A binder for the KEOPS complex Pcc1-like subunit faces a largely helical surface on which hydrophobic side chains lie among acids and arginines. It has to cover the greasy parts without burying charges that have no partner. The binder here is a 117-residue nanobody (VHH).

Target sequence: MTEIAVEYAAGNRLRSEAETARRLIDAYLGDRPDVDRVTLSPSGESVFCVSVEGDRIWCTDTREWIDSMEAVTAARRRLSELS

Starting nanobody: QVQLQESGGGLVQAGGSLRLSCKASGILVQRSAITWYRQAPGKERELVALITPGSRVDTVDSVKGRFTISRDNVQNTVYLEMNNLKPEDTAVYYCNAMGFEGFGGYWGQGTQVTVSS

Folding the sequences together gives this model.
Amino acid sequence: MTEIAVEYAAGNRLRSEAETARRLIDAYLGDRPDVDRVTLSPSGESVFCVSVEGDRIWCTDTREWIDSMEAVTAARRRLSELS
Amino acid sequence: QVQLQESGGGLVQAGGSLRLSCKASGILVQRSAITWYRQAPGKERELVALITPGSRVDTVDSVKGRFTISRDNVQNTVYLEMNNLKPEDTAVYYCNAMGFEGFGGYWGQGTQVTVSS
């Protein structure tokens, strides 16, 4: 069972984008038997990343529009690697 | 090839209703995750609602209780039923399909929804 987390810089405009990413990841991948949970993880760093089991597998530039479907694709690929 | 065609948009007064359609060809909507996004003038594209192959649905808080997503496997179409429309719902609405092995999703051309006060 794996945890997928959306890590985002706390205290700025990214919370809404992070929840969007979490919802998409959960919708596409959360019903998989190898996924335990999809969570939000606020960070003190200036980041927007997706982690699988604590390993950041996808990060993006927070100054641009965030394409959450890229995050879903990256997480799916990593889960295939762990299986 | 894969095509998505949005339709059903238009001009409606606040409080009104519209049903948007996303008709697919080249894929089966029951085998794809289908997502509705919208983009208002001067804003980024934002998630509205989604439906999974397992028929799980989700909608964002700003439209919860007002918008409903559903799927018709016979017509190969996904619908977004929009009720109690507000001027802030004015946007171009797009559907997106994803379900192919790691390839990016497919987008339609969009359909304009305009809600007057």

All structures and binding outcomes are computational predictions, and none has been measured experimentally. Numbering runs sequentially along each chain and follows no antibody scheme. Each design is built on, and compared with, the best so far, called the incumbent. The first incumbent is the starting nanobody, which has no reliable docked position.

If the binder takes on Ala33Gln/Leu50Trp/Asp58Ser, its engagement with the target will likely be impaired. Neither this design nor its parent docks convincingly, so contacts cannot explain the effect of these CDR1 and CDR2 substitutions.

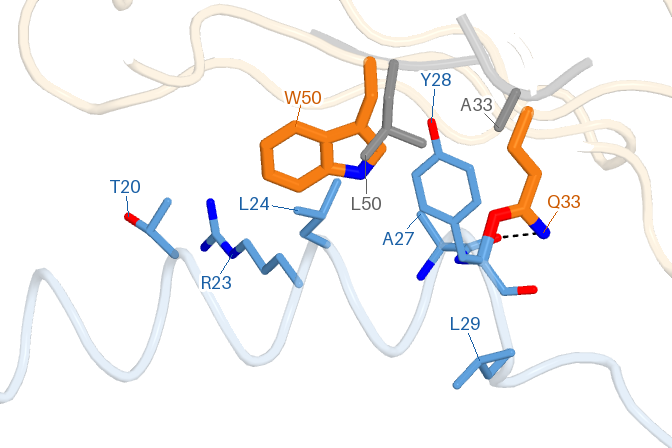
Ala33Gln and Leu50Trp near target Arg23, Leu24, Ala27 and Tyr28, with old side chains gray, new ones orange and target residues blue. In every panel, a dashed line is a polar contact in that particular model; only those that persist from model to model count as bonds in the text.

Make Ile34Thr/Gly105Gln, and predicted binding goes up sharply. A defined complex appears, with a backbone hydrogen bond between CDR1 Thr34 and target Tyr28. In CDR3, Gln105 supplies an amide that glycine lacks, hydrogen bonding to target Asp67 and Glu70 while resting on Met69. Either substitution could be responsible, and both enter the new incumbent.

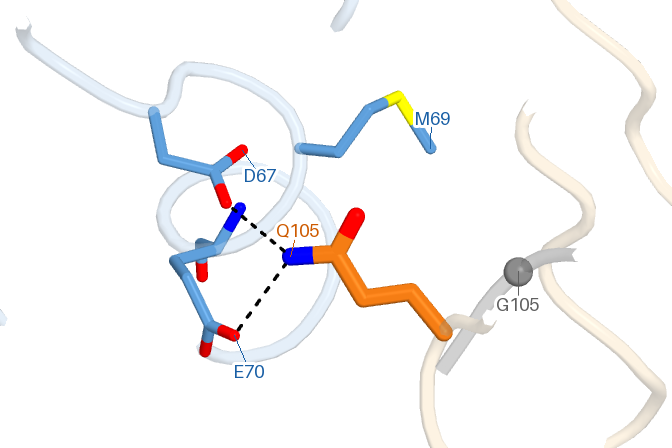
Gly105Gln with target Asp67, Met69 and Glu70.

The Ala33Leu/Pro53Phe/Met98Gly variant is predicted to bind more tightly than the incumbent, and replaces it. Leu33 extends alanine's contact with target Tyr28 to Ala27, and CDR2 Phe53 reaches Tyr28 where proline had no stable contact. In CDR3, Gly98 gives up methionine's broad packing on target Tyr28, Met69, Val72, Thr73 and Arg76. The nanobody shifts, losing the Thr34 and Thr35 hydrogen bonds but bringing Leu47 and Asp58 against target Arg23, and Arg56 to the backbone of target Asp26. The gains around CDR2 may outweigh the losses.

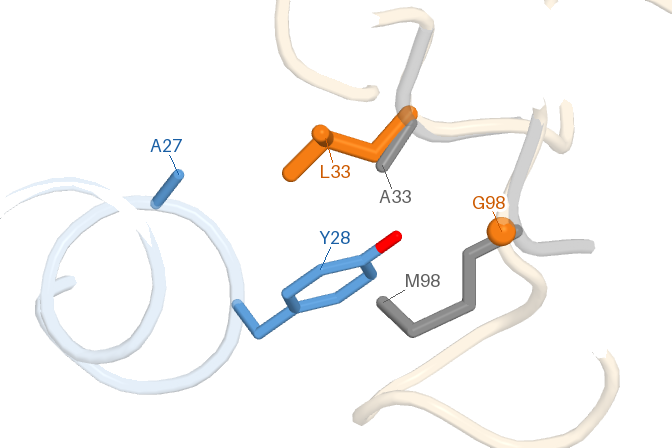
Met98Gly and Ala33Leu with target Ala27 and Tyr28, the old binder laid onto the new pose.

Against the incumbent, Gly99Glu/Phe100Arg/Phe103Leu is predicted to leave binding about unchanged, and is not kept. All three new CDR3 side chains merely graze the target. Phe103's packing on target Arg76 goes, as does Glu101's on target Leu29 and Arg32, so these contacts appear dispensable here.

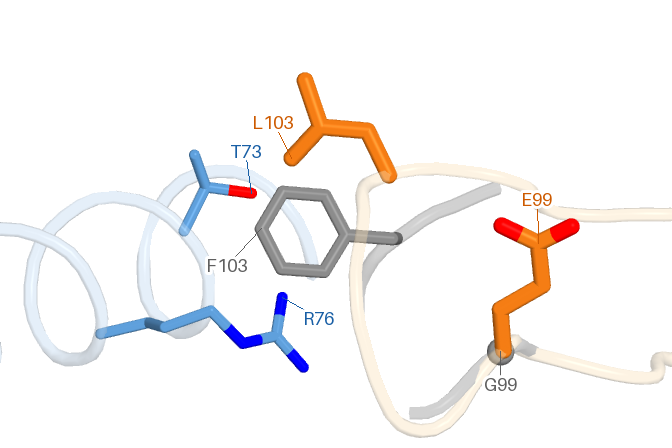
Phe103Leu and Gly99Glu with target Thr73 and Arg76.

For Leu50Phe/Arg56Tyr, the predicted verdict is strongly destabilizing for binding. The model no longer settles on a complex. In the incumbent, Leu50 lies against target Ala27, and Arg56 forms salt bridges with target Asp26 and Asp31. Tyrosine cannot pair with those acids in the same way, a plausible cause, though the substitutions are not separated.

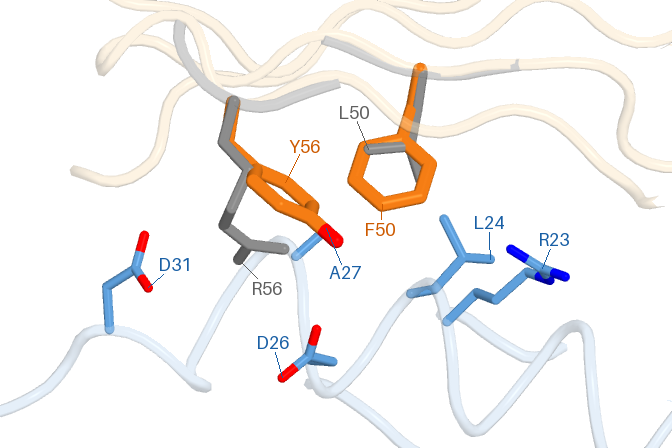
Arg56Tyr and Leu50Phe laid onto the earlier pose, with target Asp26, Ala27 and Asp31.

With Leu50Ile/Arg56Lys/Gly102Val, engagement will likely be impaired. Ile50 adds target Arg23 to its Ala27 contact, but Lys56 retains only the Asp31 salt bridge. Val102 makes no lasting contact, and Glu101 loses its salt bridge to target Arg32. The thinner charge network may explain the decline.

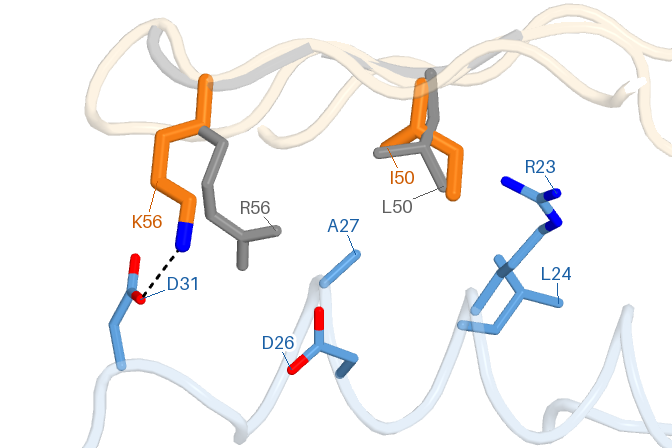
Leu50Ile and Arg56Lys with target Arg23, Asp26, Ala27 and Asp31.

Make Leu33Ser/Thr52Ala/Phe53Tyr, and predicted binding drops steeply. No dependable pose remains. The three original residues cover target Ala27 and Tyr28, so trimming two and adding a hydroxyl to the third probably weakens a shared nonpolar patch.

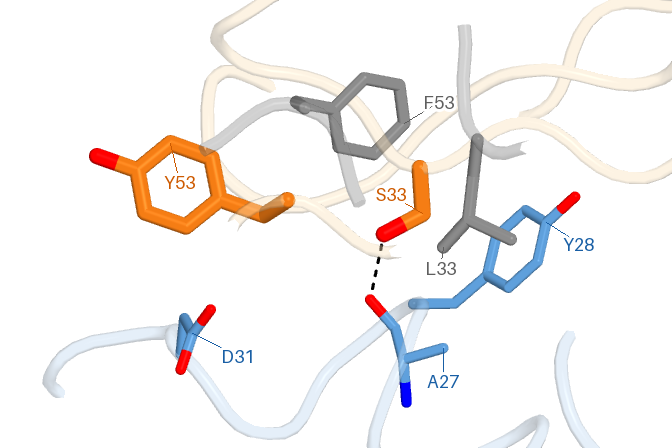
Leu33Ser and Phe53Tyr with target Ala27, Tyr28 and Asp31.

The Asp58Gln/Gly102Ile/Phe103Asp variant is predicted to bind far less tightly than the incumbent. Gln58 trades a salt bridge with target Arg23 for hydrogen bonds to Arg23 and Asp26. Ile102 gains packing on target Tyr28, Val72 and Arg76, while Asp103 loses phenylalanine's hold on Arg76. The new contacts evidently do not compensate, perhaps because a charge pair is gone.

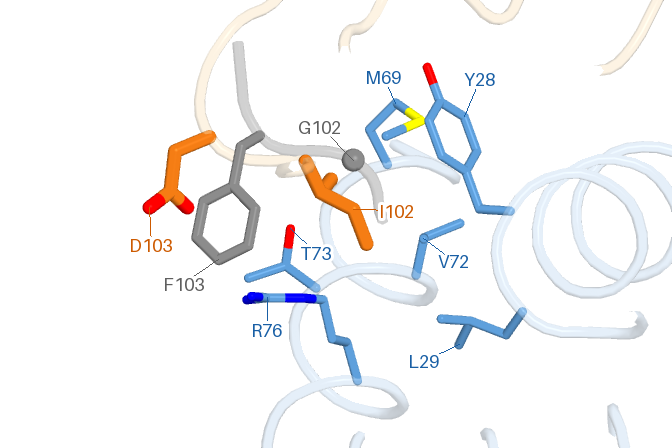
Gly102Ile and Phe103Asp with target Tyr28, Val72 and Arg76.

Against the incumbent, Leu33Glu/Asp58Asn is predicted to make a much poorer binder. Docking becomes uncertain. A carboxylate replaces the leucine lying on target Ala27 and Tyr28, and neutral Asn58 cannot form the salt bridge with target Arg23. Either could be costly.

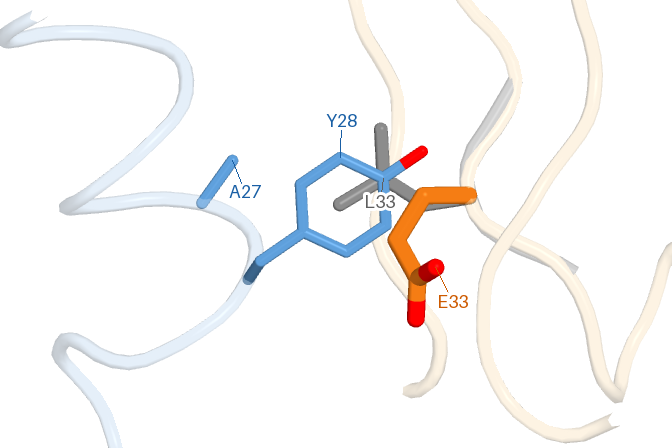
Leu33Glu laid onto the earlier pose, with target Ala27 and Tyr28.

For Thr52Leu/Gly99Met/Phe103Met, the predicted verdict is strongly destabilizing. Leu52 still meets target Ala27, Met99 only brushes Tyr28, and Met103 reaches Tyr28 and Val72 as well as Arg76. However, binder Phe53 leaves Tyr28 and Arg56 loses its backbone hydrogen bond to target Asp26, suggesting that the larger residue at 52 unsettles CDR2.

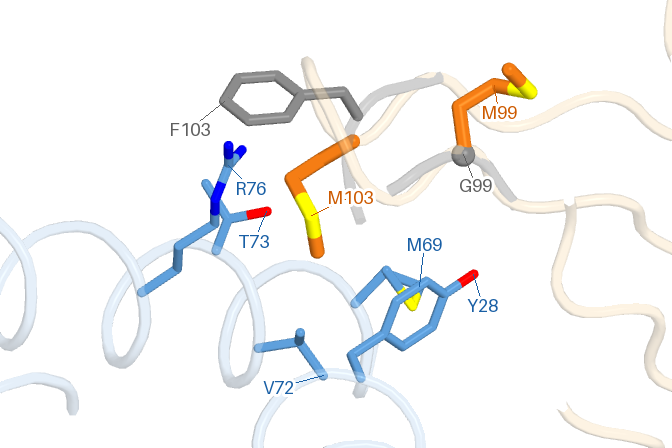
Phe103Met and Gly99Met with target Tyr28, Val72 and Arg76.

If the binder takes on Leu33Thr/Arg56Phe/Glu101Asp, engagement will likely be severely impaired. The complex loses definition. Thr33 offers target Ala27 and Tyr28 less nonpolar surface, Phe56 has no charge for target Asp26 and Asp31, and the shorter Asp101 may fall short of target Arg32.

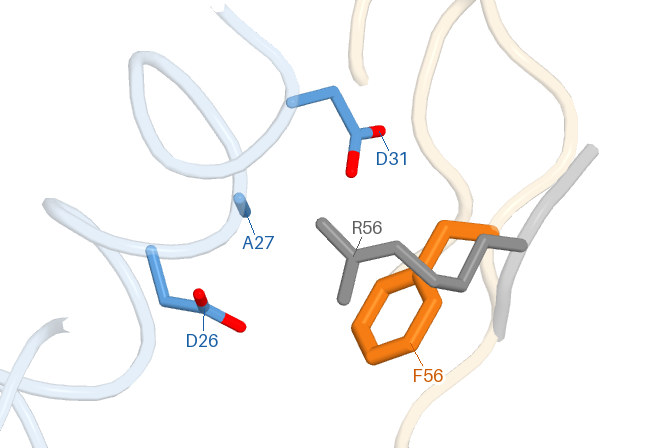
Arg56Phe laid onto the earlier pose, with target Asp26, Ala27 and Asp31.

Make Thr35Ile/Arg56Lys/Gly99Phe, and predicted binding falls a long way. Ile35 and Phe99 remain at the margins of the contact, like the residues they replace. Lys56 keeps both salt bridges this time but again lacks arginine's hydrogen bond to the target Asp26 backbone, and Glu101 loses packing on target Leu29 and Arg32. These changes do not clearly explain so large a drop.

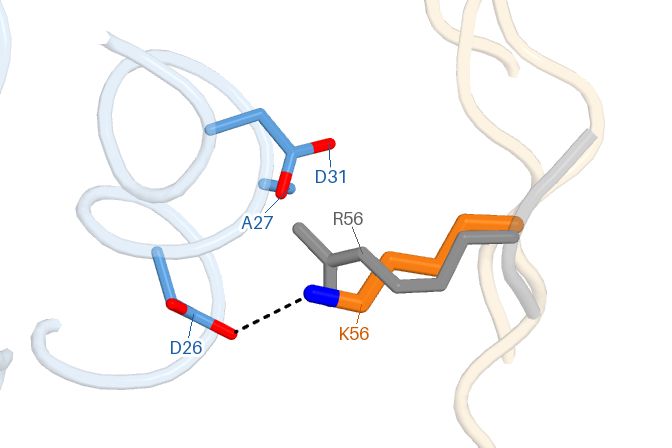
Arg56Lys with target Asp26, Ala27 and Asp31.

The Leu33Arg/Gly102Tyr/Gln105Tyr variant is predicted to bind much more weakly than the incumbent. It cannot be placed with confidence. Arg33 puts a charge where leucine covered target Ala27 and Tyr28, and Tyr105 removes an amide that, in the incumbent, hydrogen bonds to Tyr28. Two new CDR3 rings may also crowd the interface.

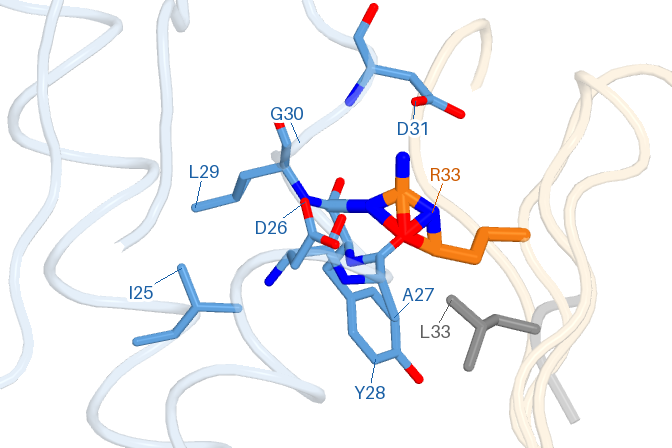
Leu33Arg with target Asp26, Ala27, Tyr28 and Asp31.

Against the incumbent, Leu33Ile/Gly98Glu/Phe103Ile is predicted to leave a far poorer binder. Ile33 preserves leucine's contacts, and Glu98 gains packing on target Tyr28 and a salt bridge with Arg76. Yet Ile103 lets go of Arg76, and binder Phe53 comes off Tyr28. A carboxylate may be costly to bury beside that ring, even when paired.

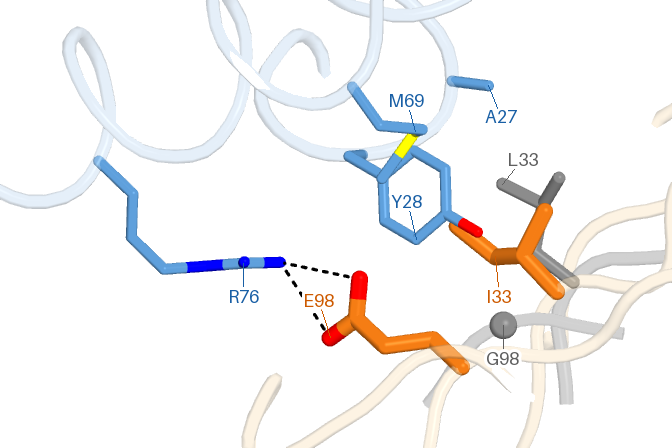
Leu33Ile and Gly98Glu with target Ala27, Tyr28 and Arg76.

For Leu33Gly/Leu50Phe/Gly98Leu, the predicted verdict is stabilizing, and this design becomes the incumbent. Gly33 nearly abandons the target, Phe50 spans target Leu24 and Ala27, and Leu98 packs against target Tyr28, Met69 and Arg76. The nanobody shifts again, giving up packing on target Arg23 but restoring the Thr34 and Thr35 hydrogen bonds to Tyr28 and setting framework Tyr37 on target Trp65. Removing bulk at 33 may make room for this seating. Phe50 also appeared alongside Arg56Tyr, so that earlier loss may reflect the tyrosine or the different surroundings.

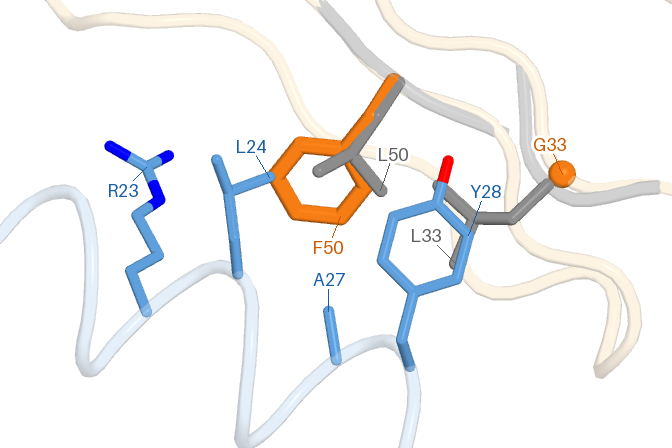
Leu50Phe and Leu33Gly with target Leu24, Ala27 and Tyr28, the old binder laid onto the new pose.

With Thr52Tyr/Gly99His/Gln105Asn, engagement will likely be greatly impaired. His99 keeps the backbone hydrogen bond to target Arg76, and the shorter Asn105 exchanges target Glu70 for hydrogen bonds to Thr73 and the Met69 backbone. Tyr52 holds target Ala27 but loses Tyr28, as does Phe53, and Arg56 loses its salt bridge to target Asp26. As with Leu52, extra bulk may disturb CDR2.

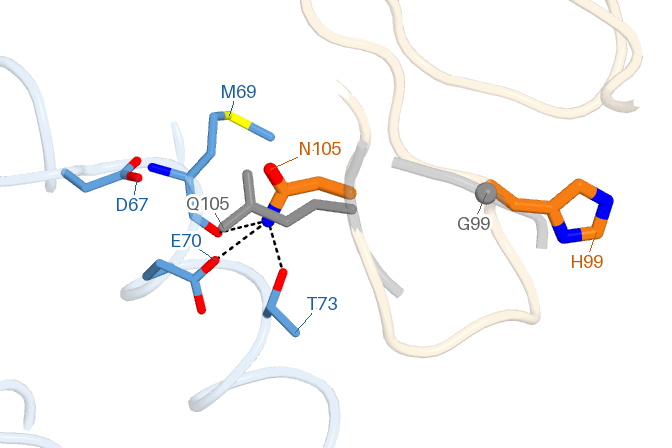
Gln105Asn and Gly99His with target Met69, Glu70 and Thr73.

Make Thr35Asn/Phe50Lys/Thr52Pro, and predicted binding goes down sharply. No credible complex forms. The substitutions alter the hydrogen bond partner of target Tyr28, put a charge where a ring covered target Leu24 and Ala27, and constrain the CDR2 backbone. Their shares of the loss are unknown.

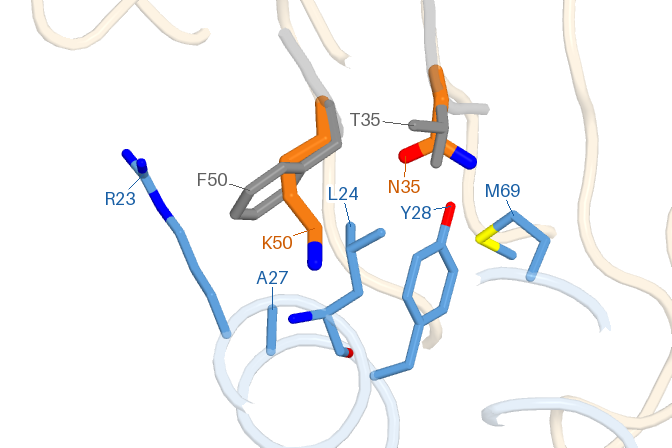
Phe50Lys and Thr35Asn laid onto the earlier pose, with target Leu24, Ala27 and Tyr28.

The best design overall carries Ala33Gly/Ile34Thr/Leu50Phe/Pro53Phe/Met98Leu/Gly105Gln relative to the start. It has a confidently modeled interface and is predicted to bind far better than the starting nanobody.

Best design: QVQLQESGGGLVQAGGSLRLSCKASGILVQRSGTTWYRQAPGKERELVAFITFGSRVDTVDSVKGRFTISRDNVQNTVYLEMNNLKPEDTAVYYCNALGFEGFGQYWGQGTQVTVSS

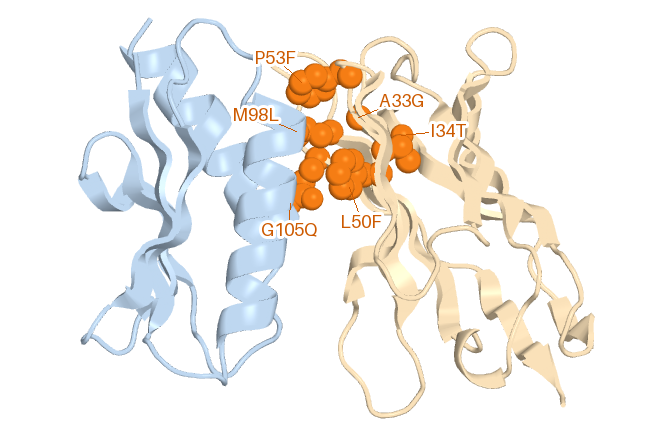
The whole final complex, with the target pale blue, the binder pale orange and side chains that differ from the start as orange spheres.

The predictions favor a binder that covers target Leu24, Ala27, Tyr28 and Met69 with uncharged side chains and pairs the charges around them, although no substitution was tested alone. Binder Phe50, Phe53 and Leu98 supply hydrophobic packing, a compact Thr52 fits against target Ala27 and Tyr28, and Thr34 and Thr35 hydrogen bond to Tyr28. Position 33 does best as glycine in combination with Phe50 and Leu98. Framework Tyr37, Arg45 and Trp107 gather around target Trp65.

At the rim, the models favor binder Arg56 for target Asp26 and Asp31, Asp58 for target Arg23, Glu101 for target Arg32, and Gln105 for target Met69 and Glu70. They argue against polar or charged side chains at 33, charges at 50 or 98, bulk at 52, and any of the tested replacements for Arg56, including lysine. Extra CDR3 contacts bring no predicted gain in designs that also loosen the hold of CDR2.